Designing a minibinder against cytochrome P460

Our target was cytochrome P460 from Chitinophaga, possibly just one domain of it, with this sequence: MNKMIIWCMPALLLCLQYCQPGTKVLPSPNGIEYMPEYKTWQVVNVEHRTDNKTIRVIYGNPIAVKAIHSKHTKPWPEGTILAKAVFDAIVDSTGMYTPGAFQQVMFMVKDSQRYSQTLGWGWARWKGADLSPYGKNATFTNECTGCHRPQKDKDYVFTDPKLIY

And here is the 88-residue minibinder we started from: EKKRVDLFIEVDDDDDDDNSKFLIRIQYGDDDDSSIMIGIYKLDKDGNPKLVFKFVISGNIDDLLKELSKNLDKDEAKAIFKKLKKIL

In silico complex, binder last:
Amino acid sequence: MNKMIIWCMPALLLCLQYCQPGTKVLPSPNGIEYMPEYKTWQVVNVEHRTDNKTIRVIYGNPIAVKAIHSKHTKPWPEGTILAKAVFDAIVDSTGMYTPGAFQQVMFMVKDSQRYSQTLGWGWARWKGADLSPYGKNATFTNECTGCHRPQKDKDYVFTDPKLIY
Amino acid sequence: EKKRVDLFIEVDDDDDDDNSKFLIRIQYGDDDDSSIMIGIYKLDKDGNPKLVFKFVISGNIDDLLKELSKNLDKDEAKAIFKKLKKIL
């Protein structure tokens, strides 16, 4: 009786230790870490994209929020982080577009020295509820710069930020 | 094109350090339709919008606070009503 309890205790402890480390979200291939604290940041914009049926909630870190209030976003200051949480846009029975399932979160990290090769921005994306990092290797950012390059006059951010109260 | 307004509101929670976060989506009818569709979504801990309720009004707000109060606590309903009153 007591010997069986001793054998079960070590196995239970190992299982608990093994399960806990598995909650870490892997970094983007370019070395940017997932930043779950973005959910506590100020929402600075909401976008509705009808072409791909998404609703997007954009967060700004404290540096971004300060820059928006002072209207100093062209260019965005060093250390600015923008997080875009993307949800399905679904049409309900009343014809209203409503946010559905979470699709992904995308980050833009302003560091002109570190990210000189990618327009002064570090780009990172995590997909699905399991938060899988996007990209096979660091060159995935060529997709990001390809779409964002035409927005040079907005420091490569597609929309002007608005504070939503 | 159809007219849409999105609002974001944080409401202080007296019992908690975390504020309640709401996304409010307003969709206006076309020129011949004076209806206004309003969806109220609360962001959960993971930042996912969850529908609290939705309703349609015909260009006035007489019952808005009453409808908000059915589905939200008093402080939340008042904060959202104050923001909507400015827009509508």

The site centred on the target's strand running from Q42 to H48, with I55, V57 and Y59 alongside. It also took in K39, F87, the stretch from D92 to P99, and the tail ending at Y165. The binder, built from four strands and two helices, faced it mostly with its strands.

Every structure here, and every verdict on whether binding rose, fell or stayed put, came from computation and not from measurement. Each candidate was made from the best design up to that point, the working design, and compared with it. Substitutions always refer to the binder.

1. With L43D, predicted binding weakened, and the starting design stayed in place. L43, on the binder's third strand, had only grazed the target's Y59, yet the variant had no reliable pose. Aspartate is charged and a poor strand former, so it may have cost more than that light contact suggested.

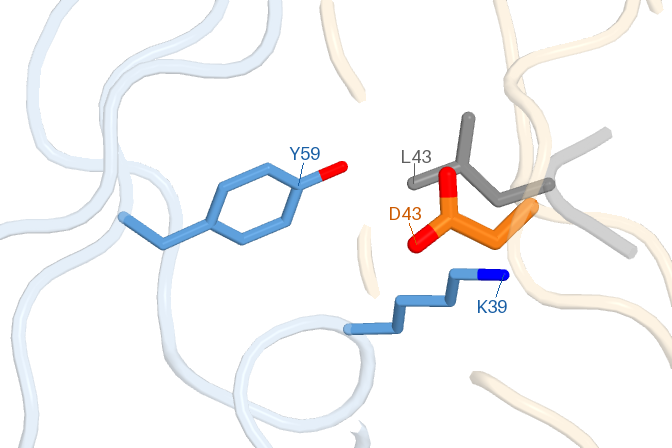
L43D near the target's K39 and Y59, with the old side chain in gray, the new one in orange and target residues in blue. Dashes in these pictures mark polar contacts in a single prediction; the discussion ignores those that don't recur across predictions.

2. When E10F was introduced, predicted binding declined. E10, on the first strand, had made no lasting contact with the target, and with phenylalanine there the complex could not be modelled confidently. The contacts offered no explanation, and the candidate was dropped.

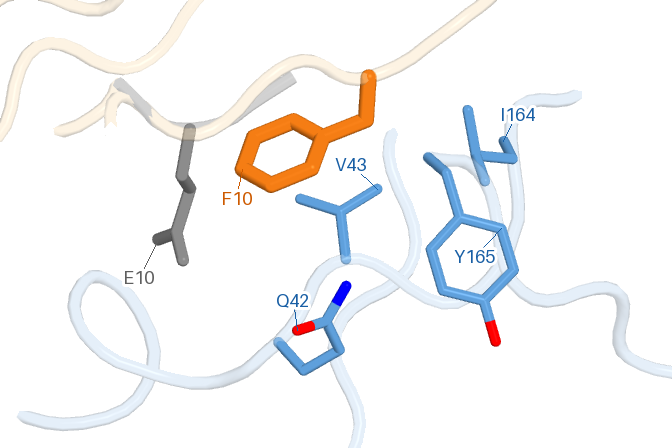
E10F, laid onto the earlier pose, near the target's Q42, V43, I164 and Y165.

3. The R25I+G39E+P49V variant, modelled with the target, was seemingly a weaker binder and was set aside. On the second strand, R25 had hydrogen-bonded to the target's H48 and the backbone of Y97, which an isoleucine side chain cannot do. The binder's G39 had brushed the target's M96, and its P49 had rested against F87 and P99. No dependable pose remained, and any of the substitutions could have been responsible.

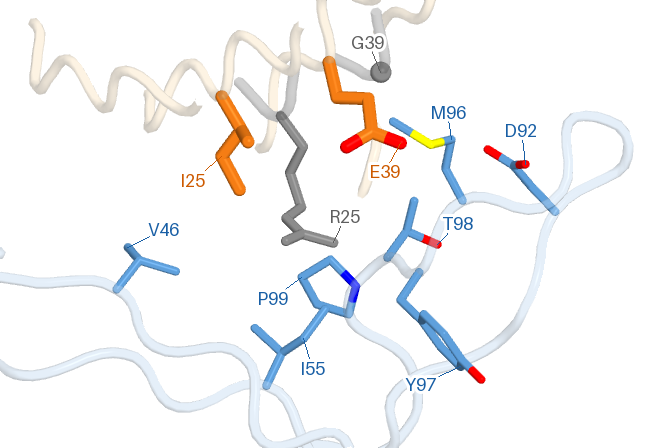
R25I and G39E, with the target's I55, M96, Y97 and neighbours.

4. The predicted verdict on E10F+Y41W+D75L was improved binding, and this became the working design. On the third strand, W41 gave up the tyrosine's hydrogen bond to the target's T98 but still lay against T98 and P99, where a broad ring plausibly fits well. F10 just reached the target's I164 and Y165, while L75, on the second helix, stayed clear of the interface. The binder's K21 also gained contact with the target's V43 and Y59. Notice that E10F had lost on its own, so its company mattered, though we could not divide up the credit.

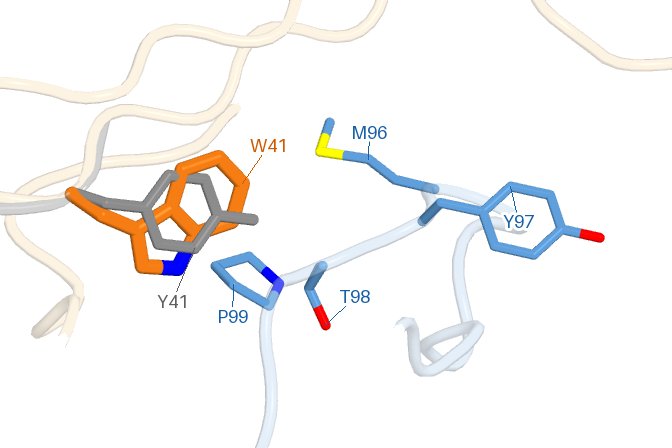
Y41W beside the target's M96, Y97, T98 and P99.

5. With M37V, modelled binding weakened, so methionine stayed. From the third strand, M37 had stretched across the target's T94, G95 and M96, whereas valine reached only M96. The binder's K21, L23 and R25 also lost contacts. A long, flexible side chain probably covered this turn better than a short, branched one.

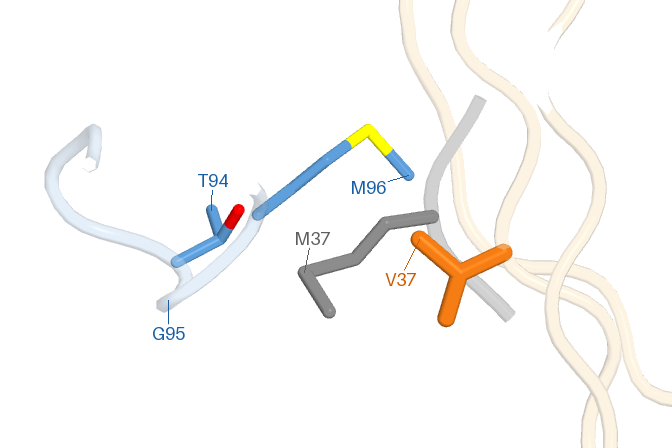
M37V opposite the target's T94, G95 and M96.

6. When D12N was introduced, predicted binding improved, and we had a new working design. D12, on the first strand, had held no stable contact. N12 settled against the target's Q42 and V43 and hydrogen-bonded to the V43 backbone. Asparagine keeps aspartate's size but loses the charge and can donate a hydrogen bond, which likely suited an exposed strand edge. The pose shifted too, bringing the binder's F8 against the target's E47, H48 and I55.

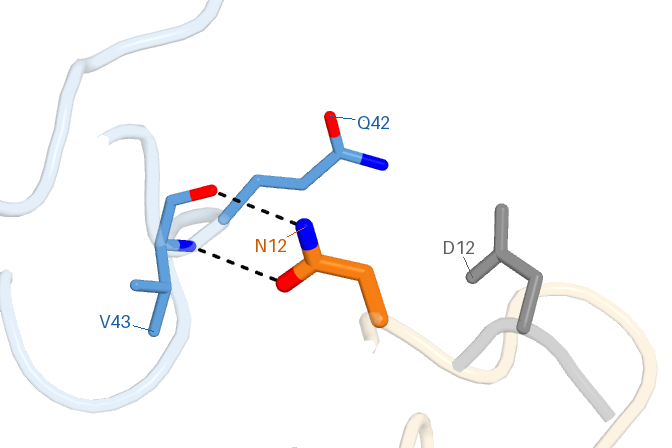
D12N beside the target's Q42 and V43, with the old binder laid onto the new pose.

7. The L7M+F8L+R25Q variant was seemingly a weaker binder in the model, and was not kept. Position 7 was outside the interface either way. L8 still met the target's V46 and E47 but no longer H48 or I55, and Q25 traded arginine's contacts with H48 and Y97 for one with M96. Both shorter side chains let go of H48, a plausible source of the loss.

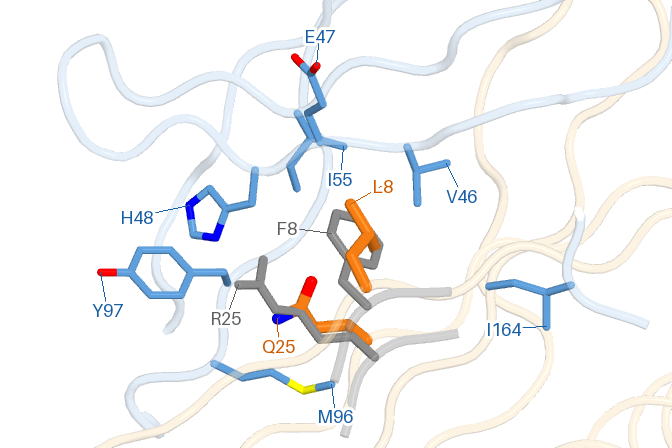
F8L and R25Q among the target's V46, H48, I55, M96 and Y97.

8. The predicted verdict on F8Y+Q27T+L43Y was sharply reduced binding, leaving the working design as it was. The binder's F8 had occupied the patch around the target's H48, its Q27 had hydrogen-bonded to the backbone of G95 and Y97, and its L43 had leaned on Y59. With two side chains enlarged and one shortened, no convincing pose emerged, and the cause could not be isolated.

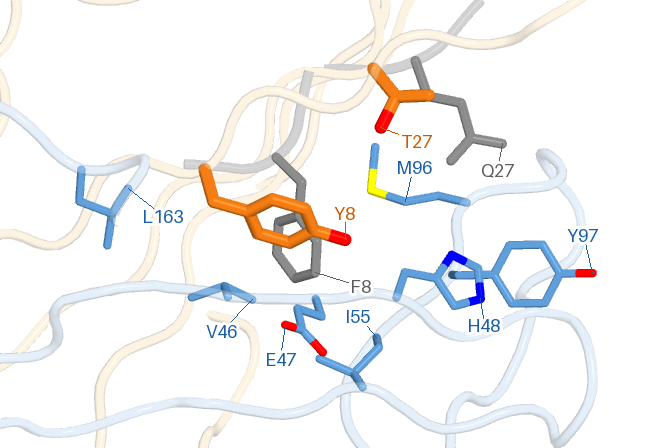
F8Y and Q27T near the target's V46, H48, I55, M96 and Y97.

9. With K21R, predicted binding held steady, and lysine was retained. On the second strand, arginine preserved the hydrogen bond to the target's K39 backbone and the contact with V43. It added a bond to the backbone of the target's W41 but lost touch with Y59. Either long, basic side chain apparently served.

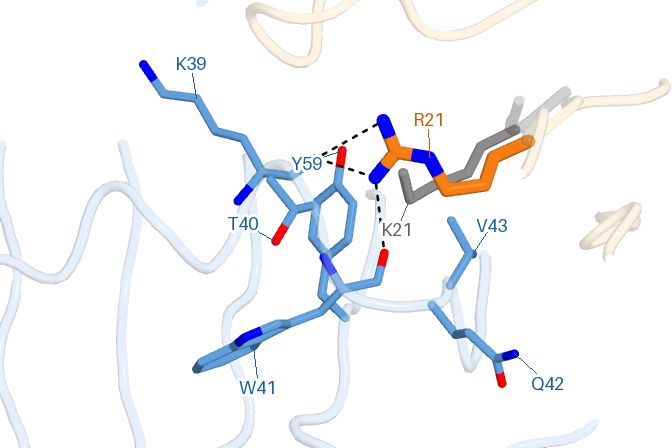
K21R with the target's K39, W41, V43 and Y59.

10. When N12D+Q27R+G39A was introduced, predicted binding fell steeply, and the candidate was discarded. Back as aspartate, position 12 lost its hold on the target's Q42 and V43. R27 kept the bond to the target's G95 backbone but not the contacts with M96 and Y97, while the binder's A39 now met M96. Undoing D12N, which had helped by itself, likely explained part of the drop.

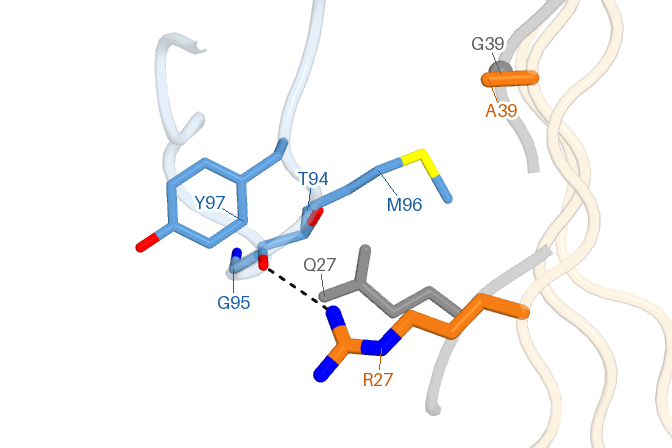
Q27R and G39A beside the target's T94, G95, M96 and Y97.

11. The F10D+L23T+I38R variant was seemingly a much weaker binder in the model, and went no further. In the working design, F10 by now lay along the target's V43 to V46, L23 touched V57, and I38 skimmed M96. All three greasy side chains became polar or charged, and the pose could no longer be trusted. That fitted a surface preferring nonpolar partners, although the binder's own fold might also have suffered.

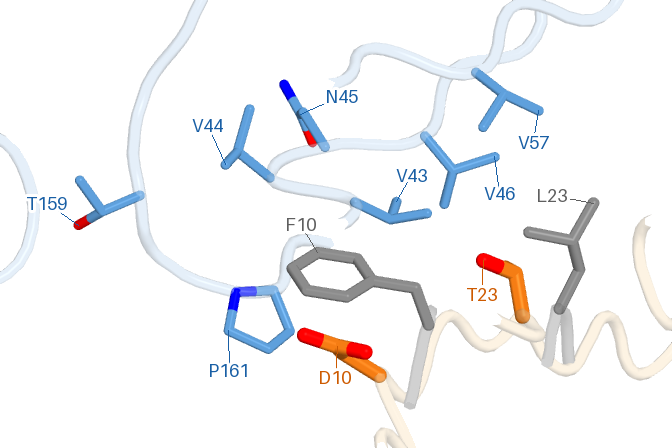
F10D and L23T, laid onto the earlier pose, near the target's V43, V46 and V57.

12. The predicted verdict on F8N+K21F+N48K was greatly reduced binding, so none was adopted. The pose moved, and N8 left the target's H48 and I55 to hydrogen-bond with N45 and the V46 backbone. F21 met the target's V43 and V46 but lost lysine's bond to K39, and K48, on the fourth strand, reached F87, P99 and G100. Meanwhile the binder's N12 lost its backbone bond to V43. The new contacts apparently did not make up for the old.

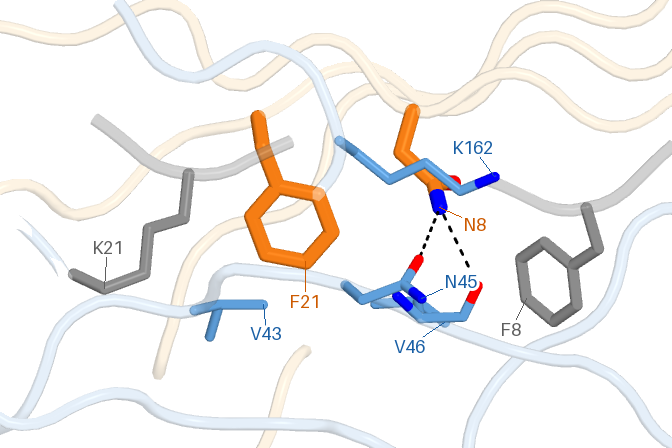
F8N and K21F with the target's V43, N45, V46 and K162, the old binder laid onto the new pose.

13. With D6N+F8H+D14P, modelled binding weakened greatly, and the working design stood. N6 hardly reached the target's H48. The smaller, more polar ring of H8 kept the target's V46, E47 and H48 but lost I55. In the loop after the first strand, P14 gave up aspartate's hydrogen bond to the target's Q42, and proline may also have constrained the backbone.

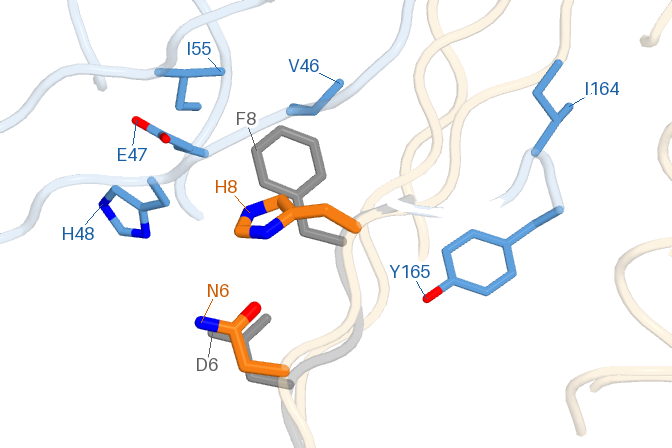
F8H and D6N near the target's V46, E47, H48 and I55.

14. When D14N+L23I+Q27I was introduced, predicted binding improved, and this took over as the working design. N14 kept the hydrogen bond to the target's Q42 without the charge. I23 touched the target's V46 as well as V57. I27 surrendered glutamine's backbone bonds but stayed against M96, and the binder's R25 regained its bond to the Y97 backbone. Isoleucine favours strands and suits nonpolar neighbours, which may have helped, but no substitution was tested alone.

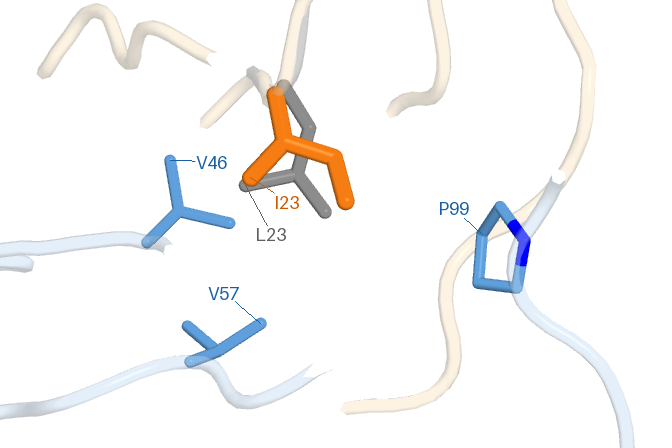
L23I with the target's V46, V57 and P99.

15. The D6Q+K50H+K66R variant was seemingly a far weaker binder in the model, and was rejected. These positions, on the first strand, fourth strand and first helix, had no consistent target contact before or after. The contacts left this loss unexplained.

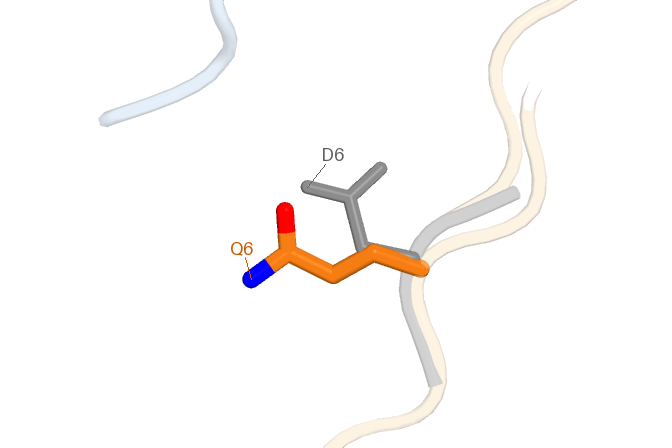
D6Q, with no target residue close enough to be drawn.

16. The predicted verdict on F10H+K21L+I27V was much poorer binding, so the working design stayed. F10 had covered the target's V43 to V46 and K162, K21 had touched V43, and I27 had touched M96. The variant had no credible pose. A more polar ring, a lost charge and a shorter side chain were all possible causes.

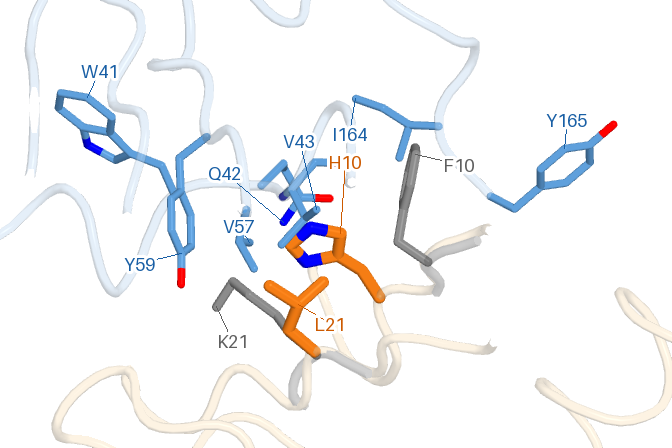
F10H and K21L, laid onto the earlier pose, near the target's V43, V57 and Y59.

17. With F8Y+K83R+K86H, predicted binding weakened severely, and the candidate was dropped. Y8 kept phenylalanine's contacts and added a hydrogen bond to the target's Y97 backbone. On the second helix, R83 still met the target's Y165, while H86 lost lysine's faint touch there. The binder's N14 lost its bond to Q42, but such modest changes hardly explained so large a fall.

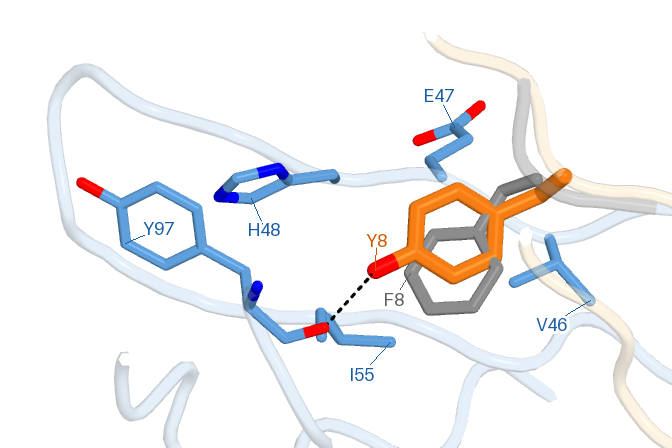
F8Y among the target's V46, H48, I55 and Y97.

18. When D6Q was introduced alone, predicted binding held steady, and aspartate was kept. Neither side chain engaged the target, though the binder's R25 and K83 shed some contacts. The loss in candidate 15 therefore probably came from K50H, K66R or the combination.

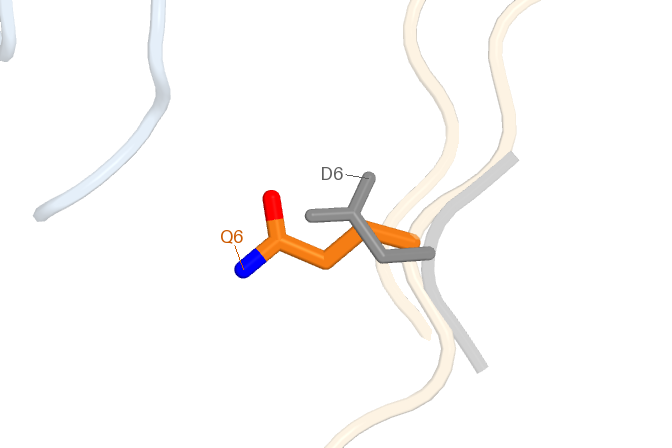
D6Q on its own, again with no target residue near enough to be drawn.

The best design overall was candidate 14, carrying E10F, D12N, D14N, L23I, Q27I, Y41W and D75L. It was predicted to bind far better than the start, with a confidently modelled interface, and this was its sequence: EKKRVDLFIFVNDNDDDDNSKFIIRIIYGDDDDSSIMIGIWKLDKDGNPKLVFKFVISGNIDDLLKELSKNLDKLEAKAIFKKLKKIL

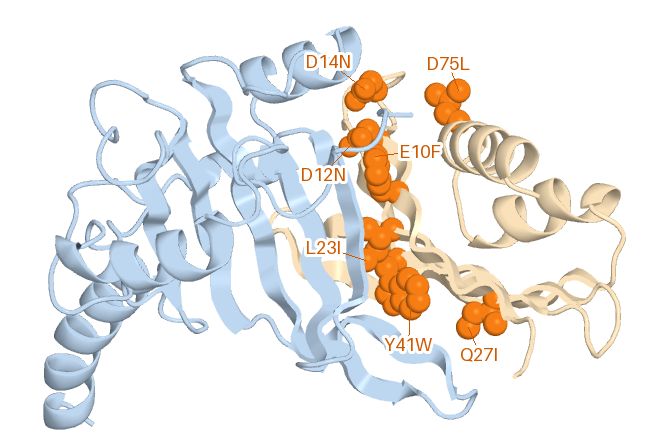
The final complex, with the target in pale blue, the binder in pale orange and side chains that differ from the start as orange spheres.

So what did this target want? Along its V43 to H48 strand and nearby I55 and V57, the predictions favoured nonpolar cover from the binder's F8, F10 and I23, although F10 succeeded only in company. At the target's Q42 and V43 they favoured neutral amides at binder positions 12 and 14, with the clearest evidence for N12. Position 21 accepted lysine or arginine, and R25 bridged the target's H48 and Y97. Over the target's T94 to P99, the favoured design placed I27, a long M37, a broad W41 and P49. At the edges, its K54 formed a salt bridge with the target's D92, and its K83 met Y165.

The predictions argued against aspartate at binder positions 12 and 43, and against valine at 37. Every candidate replacing F8 or R25 also lost, though always with other substitutions present. And they counselled against trusting contacts alone, since some candidates added hydrogen bonds and still fell, while another fell through changes that made no steady contact with the target.